# Minibinder substitutions against a glutaredoxin domain

The target was a glutaredoxin domain-containing protein from a Vulcanimicrobiota bacterium.

Target sequence: MEETTIYTKPGCPYCAAAMDDFRTRKVAFRQVDVQHDLTAREEMRRLSGGLRVPTIVHPDGKVDVGFDGF

Starting binder: SNSAASKAARRAASDRVEKLVVAQMKKDGLSAKEKVAMEDAIMDVYSQGQFSEEEVVRMLLERVKDEPRVVAVVKKVRKLL

Predicted complex (target, then binder):
Amino acid sequence: MEETTIYTKPGCPYCAAAMDDFRTRKVAFRQVDVQHDLTAREEMRRLSGGLRVPTIVHPDGKVDVGFDGF
Amino acid sequence: SNSAASKAARRAASDRVEKLVVAQMKKDGLSAKEKVAMEDAIMDVYSQGQFSEEEVVRMLLERVKDEPRVVAVVKKVRKLL
Repeated sequence: MEETTIYTKPGCPYCAAAMDDFRTRKVAFRQVDVQHDLTAREEMRRLSGGLRVPTIVHPDGKVDVGFDGF
Repeated sequence: SNSAASKAARRAASDRVEKLVVAQMKKDGLSAKEKVAMEDAIMDVYSQGQFSEEEVVRMLLERVKDEPRVVAVVKKVRKLL
């Protein structure tokens, strides 16, 4: 199973907070920009059911939509 | 800071507005450019926090003001709320 994937957009403070949390906890992750990559945006929509950022996909396939209740 | 129940209610409110807007865009046959403009606005609103349905509508209208058919979609959704 690969690393955690986080779908983000530029200027999103909840996205930044989630990535800072990953860095503090030493969680390997890759960031995917859904503002400029419309294919990735549709992938996020399929996985999360919507357009909420951040959307986090864990190596086991679990999807967390939002961060810290947002 | 808001309670967990209040955050959940506002999250549900913005999710409901998104679903209604997406359905209305399909109904009105918006162009790919118009769809992207609406989606950009939706993601921007989500990045600002969680808001009531009325607040989300106001924020969307501000962000799409230069797209007349997108504005029309938001106004139609507002009537459903």

All structures and outcomes here were computed predictions, not experimental measurements.

## Helices 1 and 2 across the site

The first design combined E18K in binder helix 1 with D40G in helix 2, and it ranked far lower than the start. E18 had hydrogen-bonded to the backbone of target L51, and D40 had formed a salt bridge with target R41. The variant could not be placed reliably, and losing either acid may have contributed.

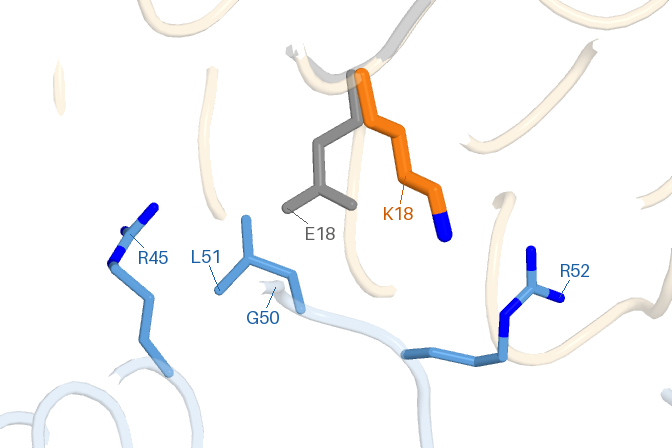
E18K overlaid on the earlier pose near target G50 and L51, with the old side chain gray, the new one orange and target residues blue. In every panel, a dashed line is a polar contact in that particular model; the text counts only contacts that most of the models share.

K7L in helix 1 and S47G in helix 2 together reduced predicted binding relative to the start. K7 had hydrogen-bonded to the backbone of target D68 and rested against G69 and F70, whereas leucine, whose side chain cannot donate a hydrogen bond, only grazed F70. Glycine replaced serine's packing against target C12 with faint contacts.

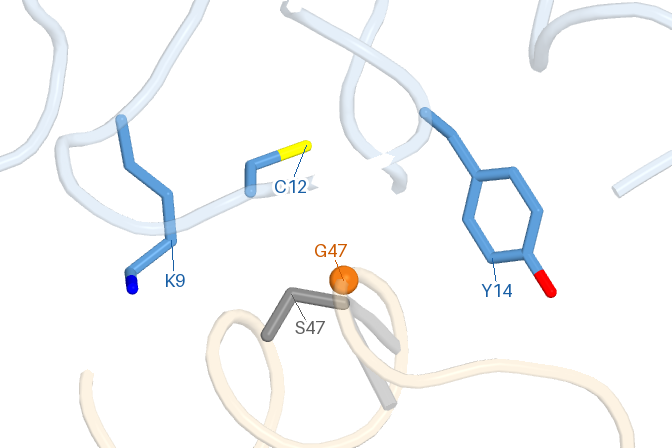
S47G beside target K9, C12 and Y14.

With K7N and R11Q in helix 1, the binder was predicted to bind more weakly than the start. The shorter N7 made no lasting contact. Q11 still lay against target R52 but lacked R11's hydrogen bonds to that residue and to the backbone of target V65, suggesting that reach mattered here.

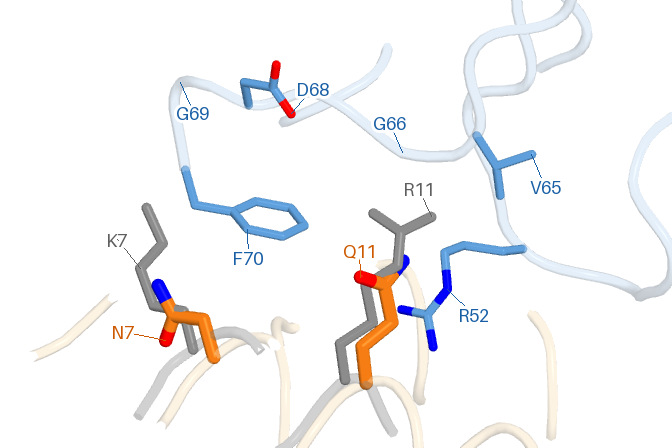
R11Q and K7N near target R52, V65, D68 and F70.

The design carrying E18A and the helix 2 substitution M43L ranked far lower than the start. Its pose changed: A18 met target G11 instead of G50 and L51, while L43 touched target K9 and C12, giving up methionine's contacts with V34, R41 and L51. Losing either E18's hydrogen bond or M43's flexible fit could have prompted the shift.

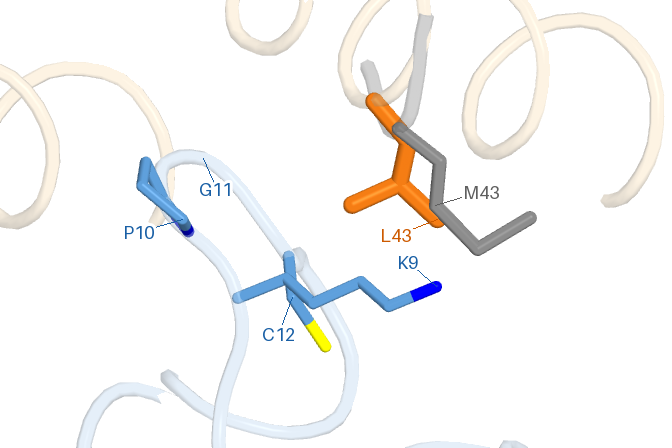
M43L near target K9 and C12, with the old binder overlaid on the new pose.

## Helix 2 and the adjoining loop

Y46W, alone in helix 2, improved predicted binding and became the best design so far. Tyrosine had contacted target L51 and R52, while tryptophan kept only R52, and binder R11 lost its backbone hydrogen bond to R52. A broader ring may have suited the flat, charged end of R52, but the contacts alone did not explain the gain.

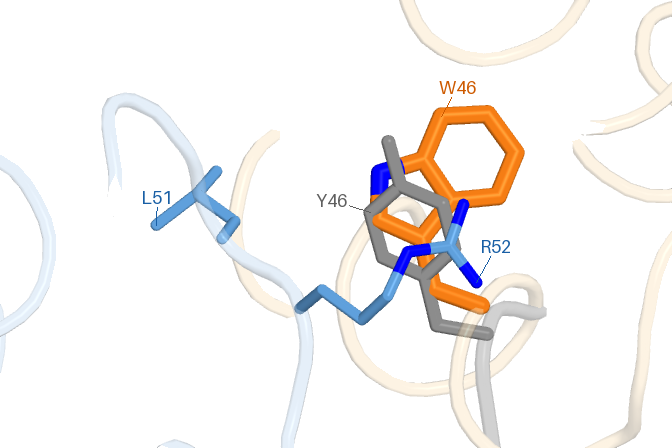
Y46W beside target L51 and R52.

Adding E39W and W46E to that design reduced predicted binding sharply, and no dependable pose emerged. Binder E39 had formed salt bridges with target R41 and R45, which tryptophan cannot make. The ring beside target R52 disappeared at the same time, so the two costs could not be separated.

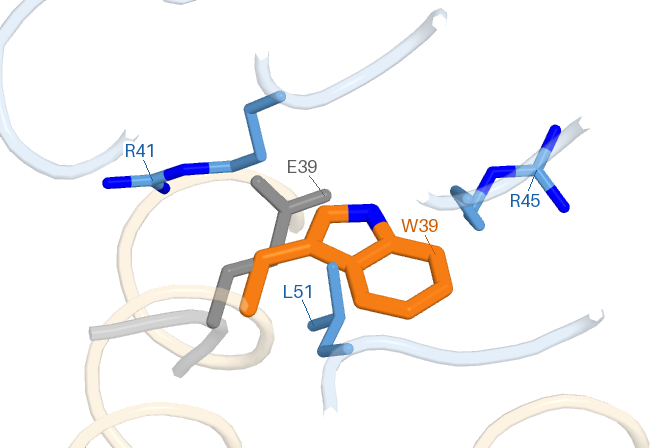
E39W near target R41, R45 and L51.

V36I in helix 2 and Q50G in the loop ranked higher than Y46W alone, and both were carried forward with it. Isoleucine, one carbon larger, settled against target L38, which valine had only brushed. G50 gave up most of glutamine's contact with target F70, but binder K7 gained contact with F70, plus a salt bridge and a hydrogen bond to target D68. Either fuller hydrophobic packing or a more accommodating loop could have helped.

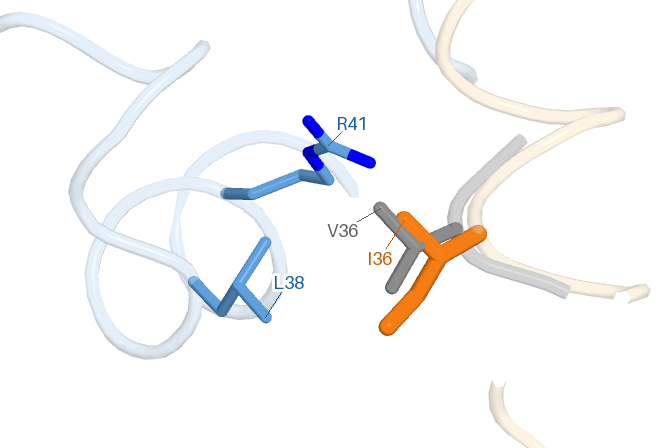
V36I beside target L38 and R41.

## Around target R52, D68 and F70

K7V with R11F was predicted to bind much more weakly than the best design so far. Valine lost lysine's contacts with target D68 and F70, and binder R10 also left F70. F11 lay against target R52, V65 and F70 without arginine's hydrogen bond to the V65 backbone. Nonpolar contact apparently could not replace these polar links.

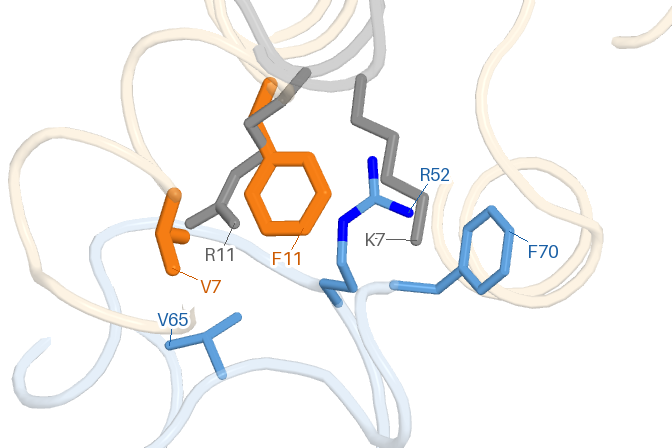
R11F and K7V near target R52, V65 and F70, with the old binder overlaid on the new pose.

On its own, K7R reduced predicted binding. Arginine kept the positive charge and the contact with target F70, yet lost both the salt bridge and the hydrogen bond to target D68. Lysine's geometry therefore seemed to matter, beyond its charge.

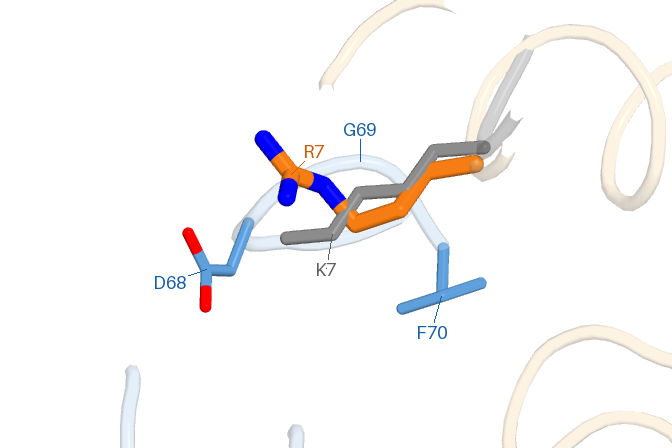
K7R beside target D68, G69 and F70.

The next design paired D15N in helix 1 with G50R and ranked lower. N15 lost aspartate's salt bridge to target R52. R50 hydrogen-bonded to the backbone of target G69 and F70 but brought positive charge close to R52. Meanwhile, binder K7 lost its bonds to target D68 and binder R10 left F70, so the new contacts may have displaced more useful ones.

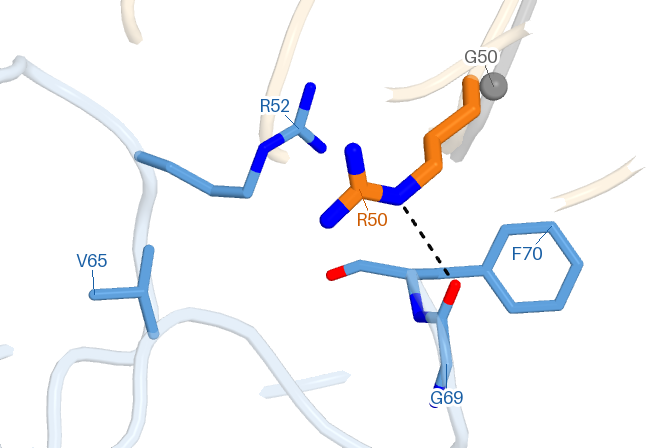
G50R among target R52, V65, G69 and F70.

## Side chains facing target L38 and F70

I36L left predicted binding essentially unchanged, and I36 was retained. Both isomers rested against target L38, which suggested that this hydrophobic contact tolerated either branching pattern.

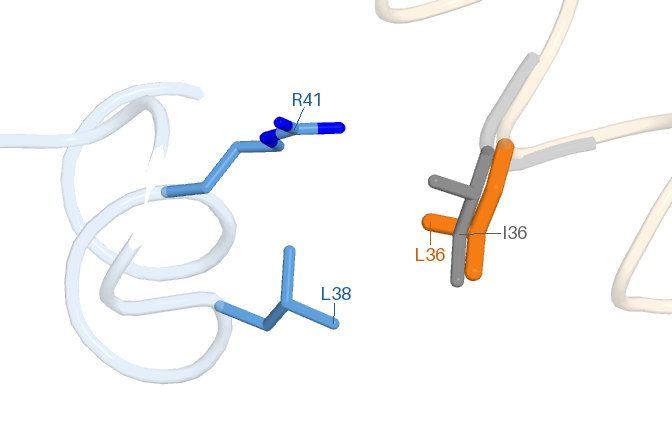
I36L beside target L38 and R41.

Predicted binding was reduced by R10N in helix 1. Arginine had lain against target F70, whereas the shorter asparagine found no stable partner. Binder K7 also lost its salt bridge to target D68, so R10 may have helped position this part of the helix.

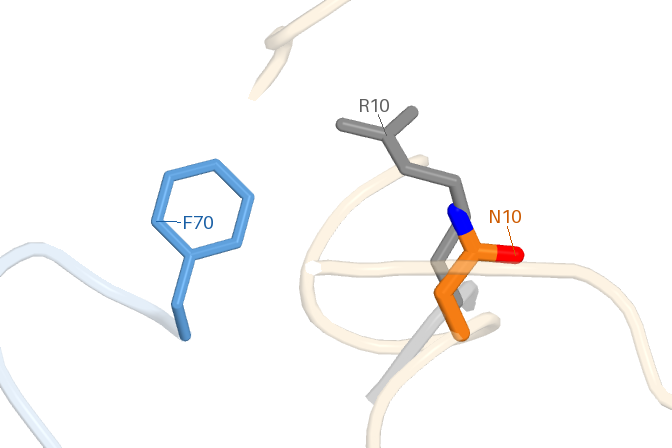
R10N beside target F70.

## Helix 2 against target R41 and L51

Introducing I42E and M43E in helix 2 greatly reduced predicted binding. E42 lost isoleucine's contact with target L51. E43 formed a salt bridge with target R41 and touched K9 and L51, but lost V34, and helix 1 rearranged its contacts. Placing two charges against largely nonpolar surface probably cost more than new pairings returned.

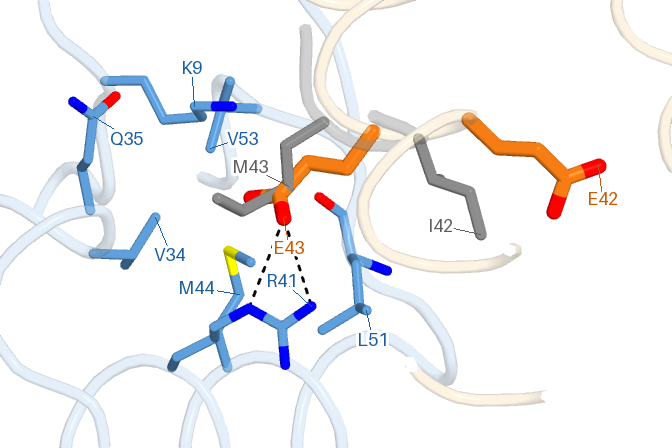
M43E and I42E near target K9, V34, R41 and L51.

E39Y with D40E ranked far lower than the best design so far. Tyrosine touched target R45 and L51 but could not reproduce the salt bridges to R41 and R45. E40, although still acidic, only skimmed R41, and binder I36 came away from target L38. Loss of the charge pairing was a plausible cause.

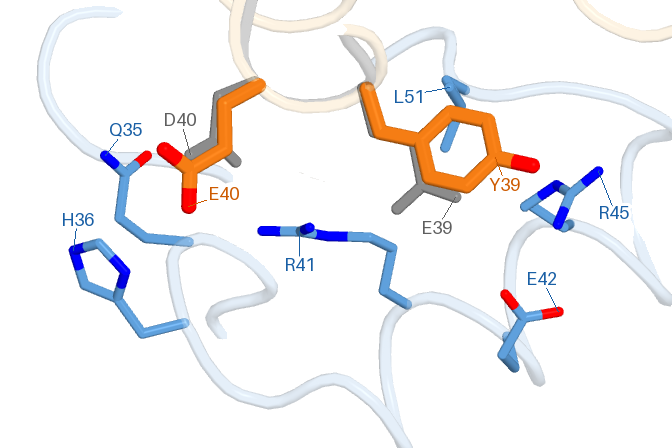
E39Y and D40E near target R41, R45 and L51.

## Both helices around target L51 and R52

With D15N and W46R, the binder was predicted to bind more tightly, and this became the best design so far. N15 gave up the salt bridge to target R52, and R46 lay against R52 despite their like charges. Binder S14 also lost its hydrogen bond to R52. However, binder R11 moved from target V65 to F70 and the G69 backbone, and binder M43 gained contact with target K9. That rearrangement may have outweighed the local losses. D15N had ranked lower alongside G50R, and neither substitution here was tested alone.

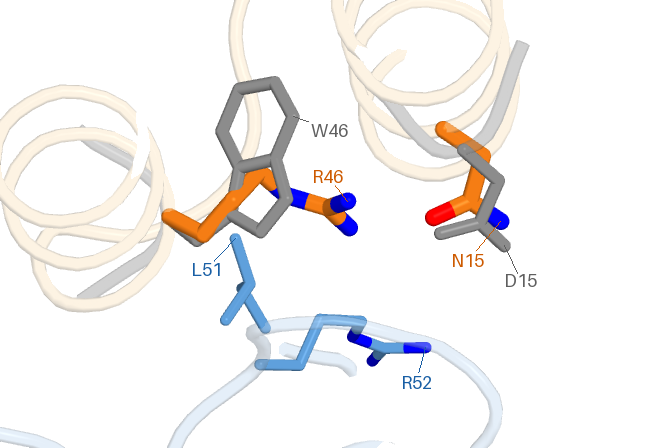
W46R and D15N beside target L51 and R52.

On this new background, R11K with N15F ranked far lower, leaving the binder's placement uncertain. Lysine may have been unable to reproduce R11's hydrogen bond to target G69 and its packing against R52 and F70. Alternatively, a bulky ring at binder position 15 may have fitted poorly.

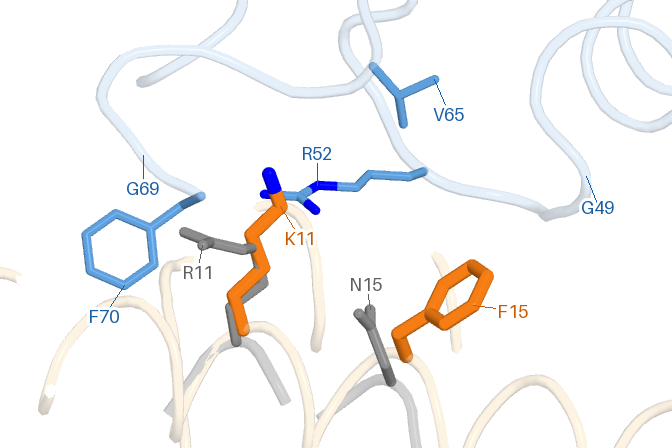
R11K and N15F near target R52, G69 and F70.

Combining E18M and M43E strongly reduced predicted binding and gave no reliable pose. E18 had hydrogen-bonded to the target L51 backbone, while M43 had nestled among target K9, V34, Q35 and V53. The exchange probably mismatched both sites, putting a nonpolar group at a polar contact and a charge against valines.

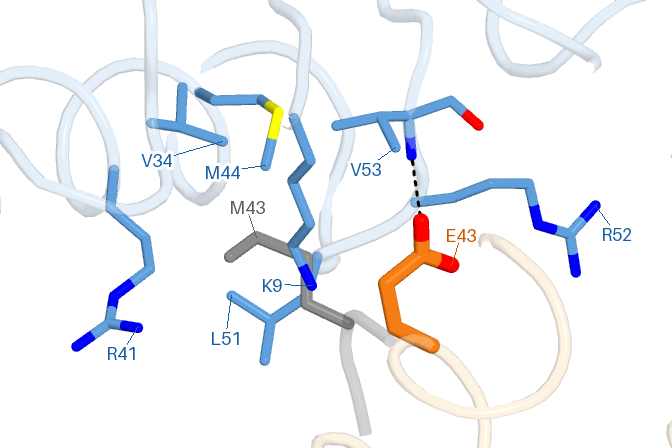
M43E among target K9, V34, R41 and V53.

E18S alone was predicted to bind far more weakly, and its position on the target was unresolved. Serine can hydrogen-bond but was probably too short to reach the backbone of target L51. This single substitution supported a major role for binder E18, which the earlier pairs had only suggested.

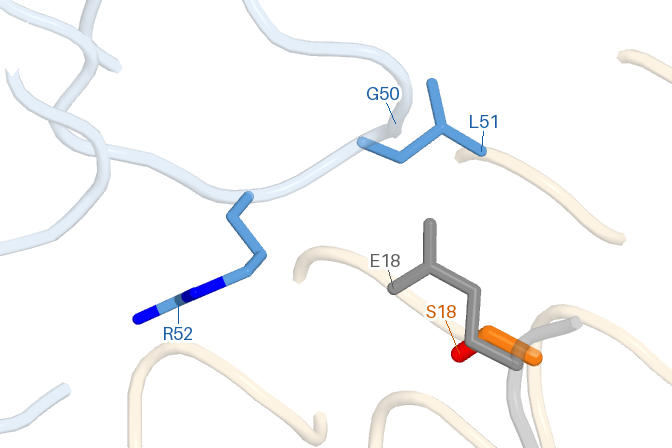
E18S overlaid on the earlier pose near target G50, L51 and R52.

A design with E39Q and I42L ranked far lower and yielded no trustworthy placement. Glutamine kept glutamate's length without the charge that paired with target R41 and R45, while leucine altered the shape facing target L51. Charge loss would fit all the E39 variants, although each carried a second substitution.

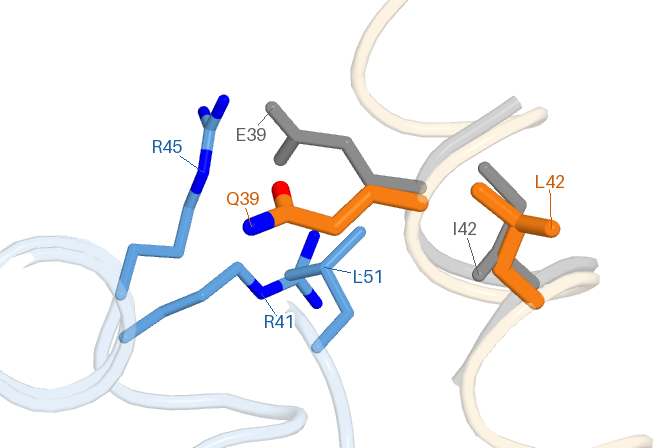
E39Q and I42L overlaid on the earlier pose near target R41, R45 and L51.

## The whole interface

The best design overall carried D15N, V36I, Y46R (by way of W46) and Q50G. It ranked far higher than the start, and its interface was predicted with confidence.

Final binder: SNSAASKAARRAASNRVEKLVVAQMKKDGLSAKEKIAMEDAIMDVRSQGGFSEEEVVRMLLERVKDEPRVVAVVKKVRKLL

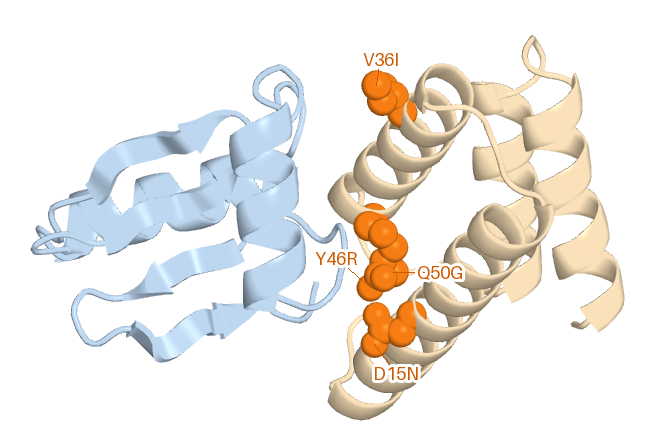
The final complex, with the target pale blue, the binder pale orange and side chains that differ from the start as orange spheres.

In binder helix 1, the predictions favored long polar side chains that reached the target backbone: glutamate at 18 for L51, lysine at 7 for D68 and arginine at 11 for G69, with arginine at 10 against target F70. Single substitutions supported positions 7, 10 and 18.

In helix 2, they favored acids facing the target's positive charges, with E39 meeting R41 and R45, and D40 meeting R41. Binder D44 paired with target K9 but was never varied. Hydrophobic side chains filled the space between: isoleucine or leucine at 36 against target L38, isoleucine at 42 against L51, and methionine at 43 against V34 and V53. Position 46 suited tryptophan, or arginine together with N15, and the loop accepted G50 together with I36. Most of this evidence came from paired substitutions.

The predictions disfavored shortening binder R10 or E18, and disfavored designs that removed the charge at 39 or put acids at 42 and 43. Matching charge alone was not enough, since even K7R lost the bonds to target D68 and ranked lower.